Mutating a nanobody against an archaeal PRC-barrel protein

A surface that mixes small hydrophobic groups with hydroxyls and charges poses a chemical problem: a binder must cover the greasy spots without stripping water from polar groups and leaving them unpaired. The site studied here was such a surface, formed by strands and loops of a PRC-barrel domain-containing protein from Candidatus Bathyarchaeota. All structures and binding effects described are computed, and none was measured.

Target sequence: MKVGKLNGMSVITSDAYTLGEVDGAHTDINTWNITHLDIDLTKEATAELGFKKPFLGALTVCLPISAVEKVGDVITLNRTLLELKNLKECNAE

Starting nanobody sequence: QVQLQESGGGLVQTGGSLRLSCKASGRTSGIIVVAWSRQAPGKQREFVASIFFSGDTTYYSGSVKGRFTVSRDNAKETVYLQMNDLKPEDSAVYYCAALALDYGYRSYSDILYWGRGTQVTVSS

Here is the predicted structure of the unmutated complex.
Amino acid sequence: MKVGKLNGMSVITSDAYTLGEVDGAHTDINTWNITHLDIDLTKEATAELGFKKPFLGALTVCLPISAVEKVGDVITLNRTLLELKNLKECNAE
Amino acid sequence: QVQLQESGGGLVQTGGSLRLSCKASGRTSGIIVVAWSRQAPGKQREFVASIFFSGDTTYYSGSVKGRFTVSRDNAKETVYLQMNDLKPEDSAVYYCAALALDYGYRSYSDILYWGRGTQVTVSS
């Protein structure tokens, strides 16, 4: 699959919440492996994870690839929403 | 639109079994996952189990793993929760929820639908 095809895909937690949509990926340039997906959170996920809603746009978090179970029409995770409470905002770089 | 109807709750003794059903109607072809949650009085709603329709992958909370089994019957558009070895701490209102994709132009719209809940009471 082209890496760019990930952008815009919905990301679904194991307990059936929509976390958000993919807005990019981080790669370790030494291994050329994707390490994280950049996820634009839904309003609901932003609130549930304890972030403040941004003034413009969506809050973007870095999701480690280890949380991904399957990539199909959507991305499904092997984590519940609560198990994702420690996610950090991504740098826009 | 998707409508969900839970059934199968009731009163059961400790160690007993119940099977809950979640019947879906309406535009069910977009459903990608069904999840069971439960809520006891004075407590937060907690995840119980889920089944993803692609590959029938299932997930369970630690408190129910090994005792509860989620499954589905596509022909009846129904998801089941088989609950065995029931304990008083399993007493709660059980809800099913379905996440459905609603494909729009250039993007997906995800909609979560909830049932009304069914009461499960496990007596000592």

Residues are numbered sequentially along each chain, not by an antibody scheme. The starting nanobody gripped the target's I12, S14 and T76 with F52 of CDR2, while framework residue F47 lay against the target's D15 and T80, and S50 hydrogen-bonded to the backbone of target S14. Each step mutated the current lead, initially this design, and mutations were kept only when the variant took its place. Below, mutated residues always belong to the nanobody and the residues they contact to the target.

The first step was V33G+Y59F. V33 in CDR1 had rested on A16, and Y59 in CDR2 on S14 and N78. The pair was predicted to diminish binding sharply. No reliable pose emerged, so it was unclear whether losing the valine side chain or the tyrosine hydroxyl mattered more.

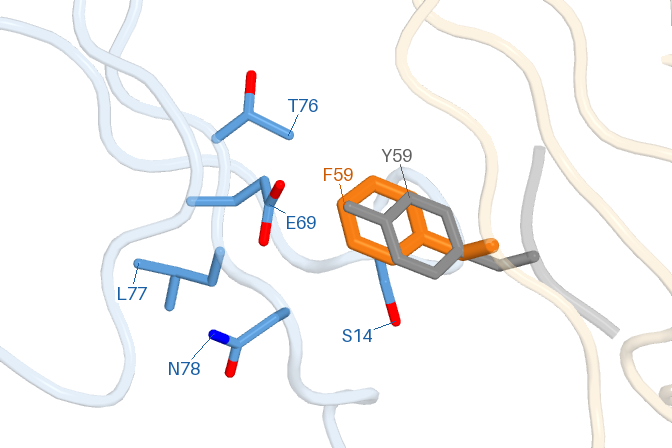
Y59F near target S14, E69 and N78, with the old side chain gray, the new one orange and target residues blue. In every panel, a dashed line is a polar contact in that particular model; the discussion ignores those that don't recur across predictions.

I32L+V33A altered neighboring CDR1 residues that touched V74 and A16. This variant was a far poorer predicted binder and could not be placed with confidence. Both mutations removed a beta-branched side chain, which may have spoiled the loop's shape or its fit to these small hydrophobic partners.

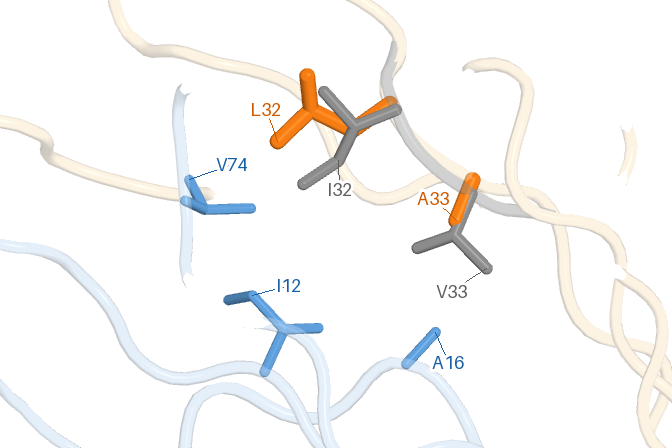
I32L+V33A beside target I12, A16 and V74.

In CDR3, L99W+Y103F changed a leucine that lay against I12 and a tyrosine that grazed D73. The complex was predicted to be strongly destabilized, and its geometry became uncertain. Tryptophan may have been too bulky at 99, although the lost hydroxyl at 103 could also have contributed.

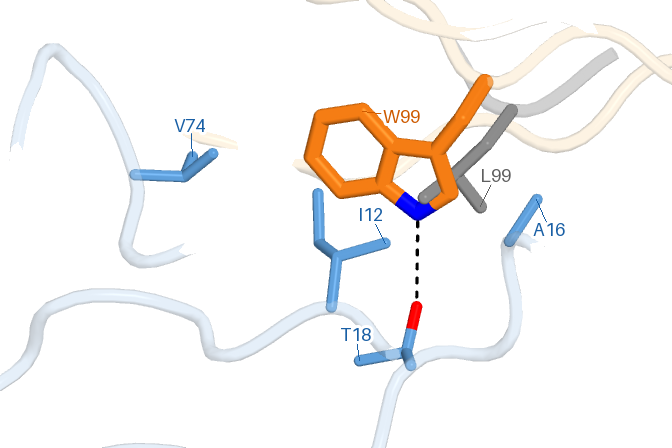
L99W among target I12, A16, T18 and V74.

L99N+Y108M replaced the same leucine along with a CDR3 tyrosine that leaned on V74. It was predicted to boost binding greatly and became the current lead. N99 hydrogen-bonded to T18 and the backbone of A16, whereas M108 found no lasting partner. The likeliest explanation was that a compact amide satisfied polar groups that leucine could not, though the two mutations were not tested apart.

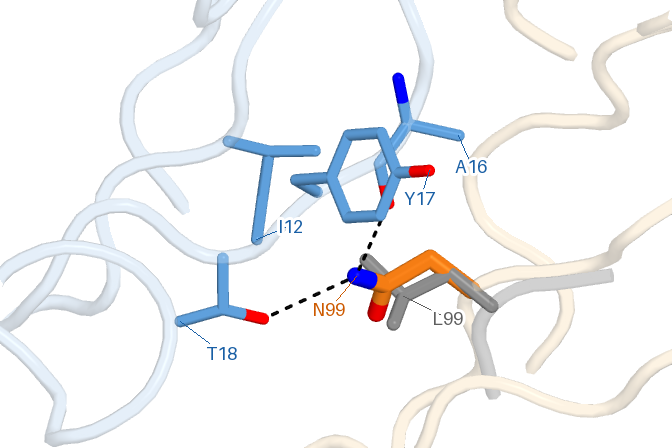
L99N next to target I12, A16, Y17 and T18.

Next came Y59W+N99S+D110T. In the current lead, Y59 hydrogen-bonded to E69 besides touching S14 and N78, N99 bonded to A16 and T18, and D110 in CDR3 sat against T18. The modelled interface deteriorated badly. T110 touched I12 and bonded to T18, but W59 and S99 kept only packing contacts, and F52 lost I12. The forfeited hydrogen bonds probably outweighed the gains.

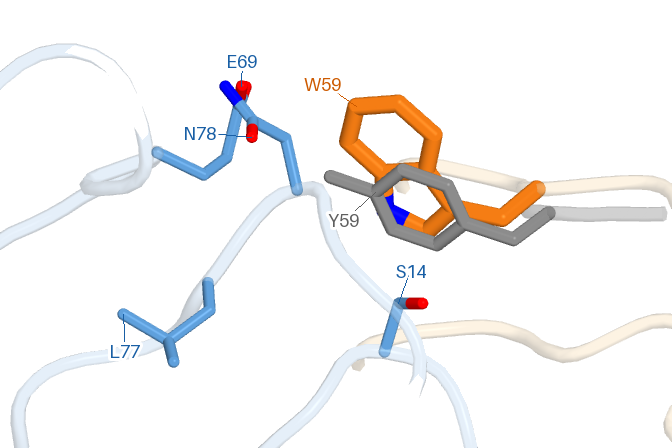
Y59W with target S14, E69, L77 and N78.

A35I+Y59Q enlarged a CDR1 alanine at the fringe of D15 and A16 and removed the ring that met S14, E69 and N78. The combination was predicted to be highly deleterious. Without a dependable pose, crowding at 35 and lost ring packing at 59 both remained possible causes.

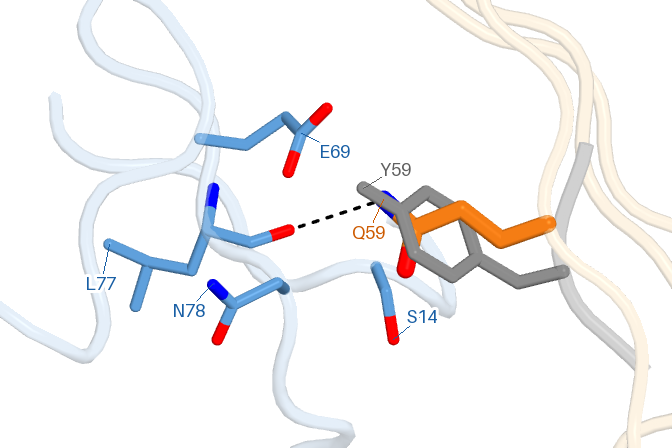
Y59Q near target S14, E69, L77 and N78.

Y59H+D110G revisited that tyrosine and the aspartate beside T18. The change was predicted to be neutral, so the current lead stayed. H59 kept S14 and N78 but not the bond to E69, and F52 lost I12. New backbone hydrogen bonds, from G110 to T18 and from M108 to S10, may have compensated. The carboxylate at 110 thus appeared dispensable.

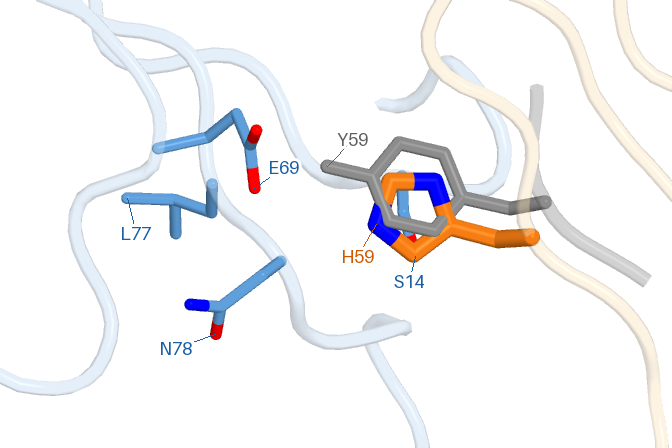
Y59H beside target S14, E69, L77 and N78.

Y59M+N99F put hydrophobic side chains in place of those bonded to E69 and to A16 and T18. The result was a much poorer predicted binder with no trustworthy pose. Neither new side chain could be expected to replace those hydrogen bonds, and phenylalanine, like tryptophan earlier, may have been too large for position 99.

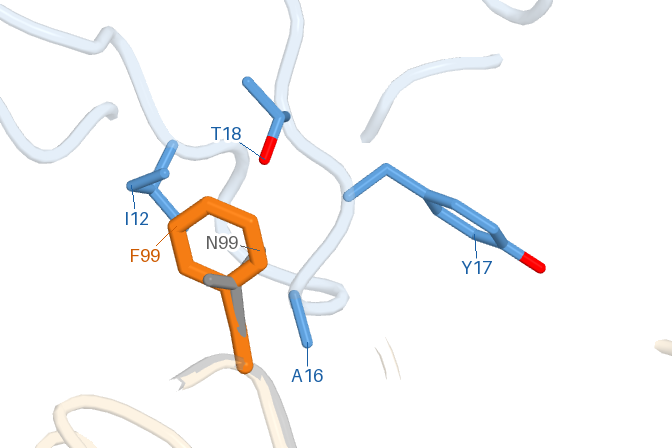
N99F laid onto the earlier design's pose, with target I12, A16, Y17 and T18.

I32Y+D110Y placed tyrosines where isoleucine had touched V74 and aspartate had touched T18. Binding was predicted to diminish. Yet Y32 reached V74 and T76, and Y110 spread over S10, I12 and V74. These contacts did not explain the loss, a reminder that touching more of a target need not mean fitting it better.

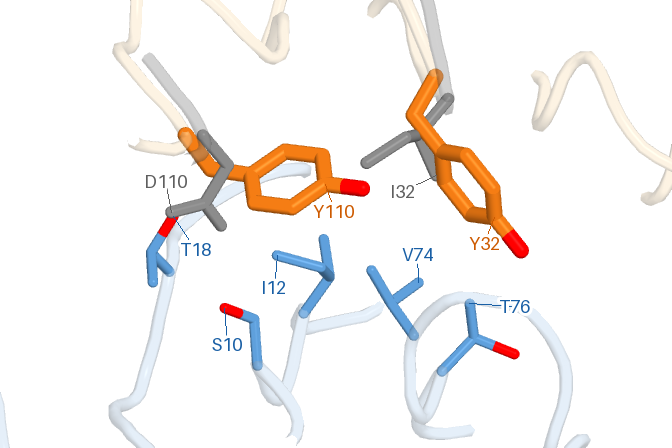
I32Y+D110Y with target S10, I12, T18, V74 and T76.

The following step was G55D+L101R+M108Y. Neither G55 in CDR2 nor M108 had a persistent partner, and L101 in CDR3 only brushed D73 and V74. The trio was predicted to be beneficial and became the current lead. D55 formed a salt bridge with K70, while R101 remained marginal, the restored Y108 made no firm contact, and Y59 lost its bond to E69. The new charge pair was the most plausible source of the gain, though it was not isolated.

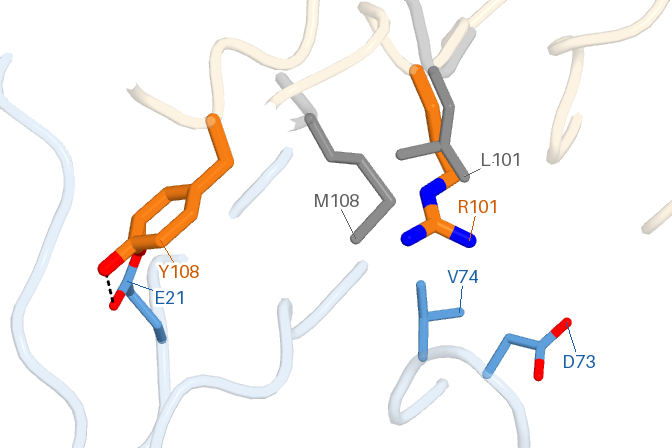
L101R+M108Y near target E21, D73 and V74, with the old binder laid onto the new pose.

A35Y+D55A changed the alanine now resting on D15 and the aspartate paired with K70. It was predicted to destabilize the complex severely, and no convincing pose was found. Alanine could not form the salt bridge, and tyrosine probably needed more room than position 35 offered.

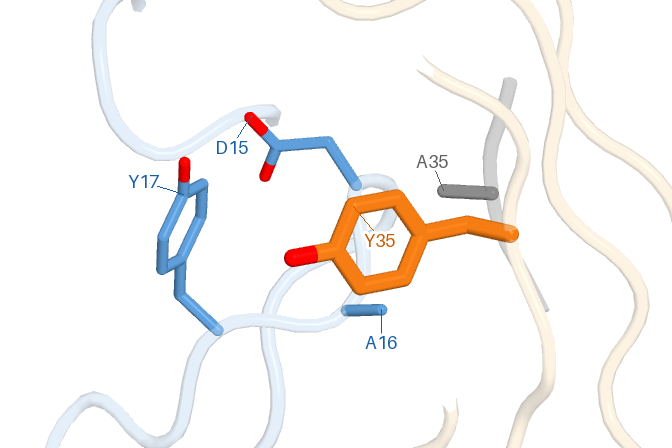
A35Y beside target D15, A16 and Y17.

D55E+L112R lengthened the partner of K70 and replaced a CDR3 leucine that covered A16 and Y17. The modelled interface deteriorated greatly. E55 nevertheless kept the salt bridge, and R112 retained both neighbors while bonding to the backbone of D15. Elsewhere Y59, N99 and R101 gained contacts, but F52 lost I12. Placing a charge against a hydrophobic spot may have been costly, but the contacts gave no clear answer.

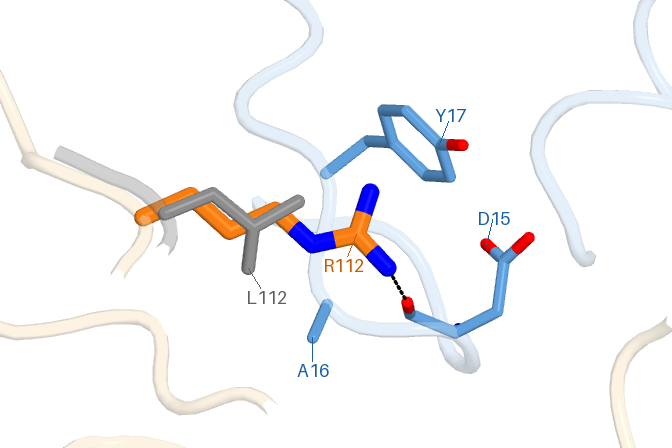
L112R with target D15, A16 and Y17.

S54F+L112F substituted phenylalanine for a CDR2 serine that skimmed K70 and for the leucine over A16 and Y17. This too was predicted to be strongly deleterious. Both rings kept the old partners, D55 added packing against K70, and Y59 bonded to the backbone of L77, but N99 lost its packing against A16. A larger residue at 112 might have disturbed that corner, although the contact changes seemed small for such a drop.

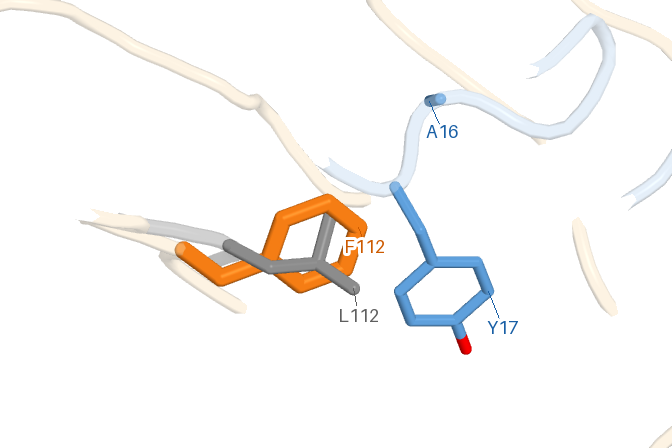
L112F against target A16 and Y17.

S54W+Y59H changed the serine near K70 and the tyrosine against S14 and N78. Predicted binding was essentially unchanged, and the current lead was retained. W54 stretched across K70, G72, V74 and T76, while H59 gave up N78 and bonded to E69. Position 54 therefore seemed able to hold a large ring, and histidine again appeared a workable substitute at 59.

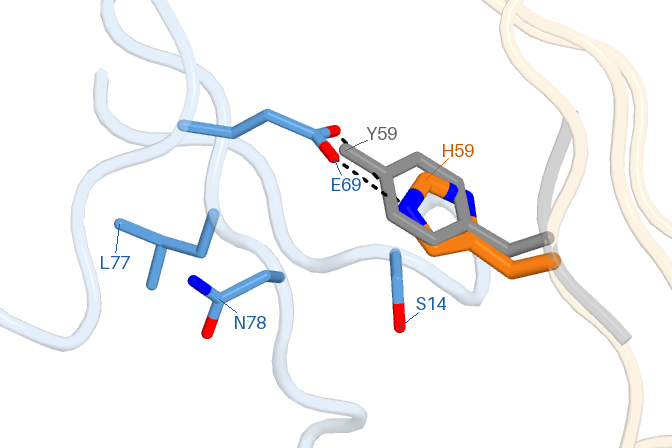
Y59H near target S14, E69, L77 and N78.

S54G+R101G removed two side chains with only glancing contacts, the first to K70 and the second to D73 and V74. The variant was a poorer predicted binder. Neither glycine engaged the target, the pose shifted, and L112 lost A16. Glycine adds backbone freedom, so the loops may have become less well positioned.

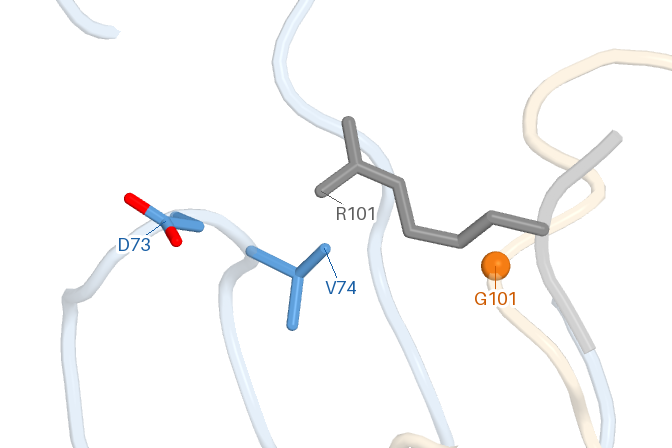
R101G beside target D73 and V74.

D102I+D110L replaced two CDR3 aspartates, one without a regular partner and one loosely adjoining S10, I12 and T18. The pair was predicted to stabilize the complex and became the current lead. L110 settled against I12, while I102 stayed out of contact. R101 now formed a salt bridge with D73, and Y59 regained E69. Leucine probably suited I12 better than a carboxylate did, and removing nearby negative charges may have freed R101 to pair with the target.

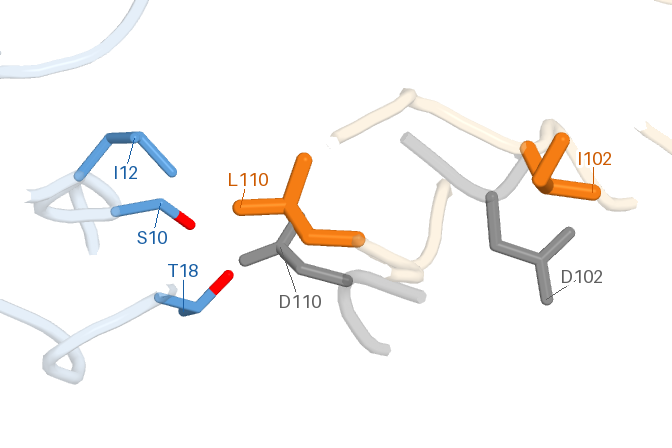
D102I+D110L with target S10, I12 and T18.

F52L+Y108K changed the ring spanning I12, S14 and T76 and a tyrosine at the edge of S10, D73 and V74. It was predicted to diminish binding. L52 held only T76, K108 had no stable partner, and the R101 salt bridge disappeared. N99 and L110 picked up I12 and S10, respectively, but apparently could not make up for the smaller side chain at 52 and the lost charge pair.

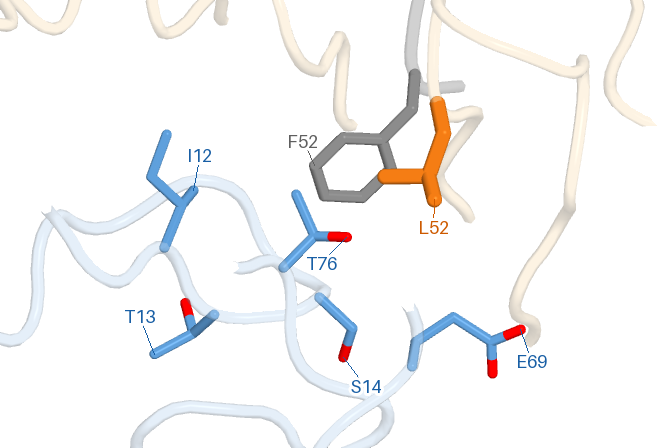
F52L among target I12, S14, E69 and T76.

I32V+A35W shortened the isoleucine on V74 and enlarged the alanine on D15. The variant was a far poorer predicted binder and lacked a credible pose. As with isoleucine and tyrosine at 35, overcrowding was a reasonable suspicion, though a contribution from I32V could not be excluded.

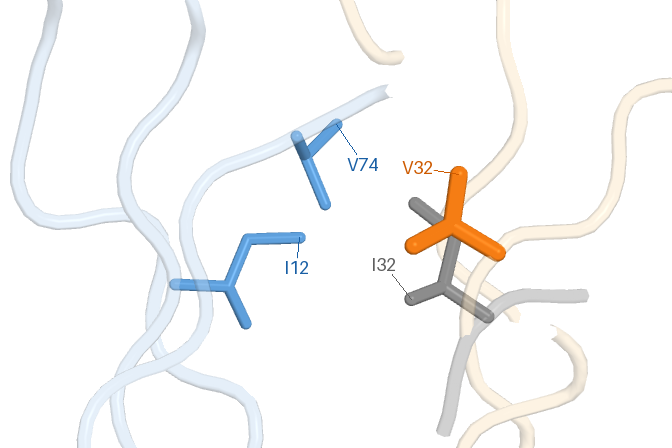
I32V near target I12 and V74.

The best design overall was the lead produced by D102I+D110L. It differed from the start by G55D+L99N+L101R+D102I+D110L and was a far better predicted binder, with a confidently modelled interface.

Final sequence: QVQLQESGGGLVQTGGSLRLSCKASGRTSGIIVVAWSRQAPGKQREFVASIFFSDDTTYYSGSVKGRFTVSRDNAKETVYLQMNDLKPEDSAVYYCAANARIYGYRSYSLILYWGRGTQVTVSS

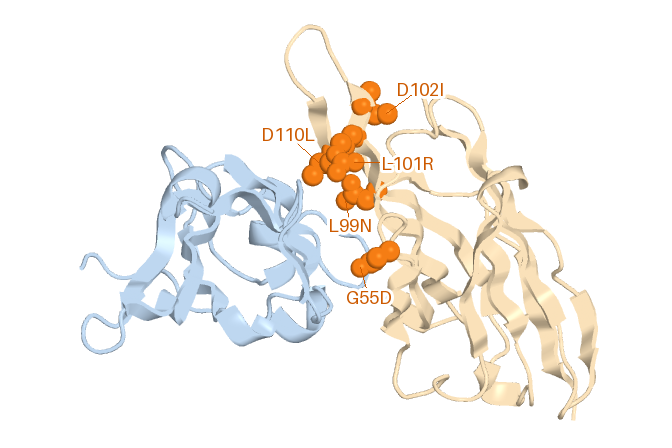
The whole final complex, with the target pale blue, the nanobody pale orange and side chains that differ from the start as orange spheres.

For this target, the predictions favored close hydrophobic contacts interspersed with well-matched polar groups. On the nanobody, that meant F52 and L110 over the target's I12, I32 against V74, V33 against A16, and L112 over A16 and Y17, supported by framework residues F47 and W114. They favored a compact amide at 99 for the target's T18 and A16 backbone, aspartate at 55 for K70, and arginine at 101 for D73. S50 supplied a bond to the target's S14 backbone, and position 59 suited a small polar aromatic side chain, tyrosine or histidine, near S14 and E69.

The predictions disfavored variants that enlarged A35, shrank V33 or F52, put a ring at 99, or replaced I32, D55 or L112. Because mutations were always made in combination, these preferences remain inferences, strongest where a pattern recurred. Added contact alone was a poor guide, and the favored side chains were those that matched their target partners in both size and polarity.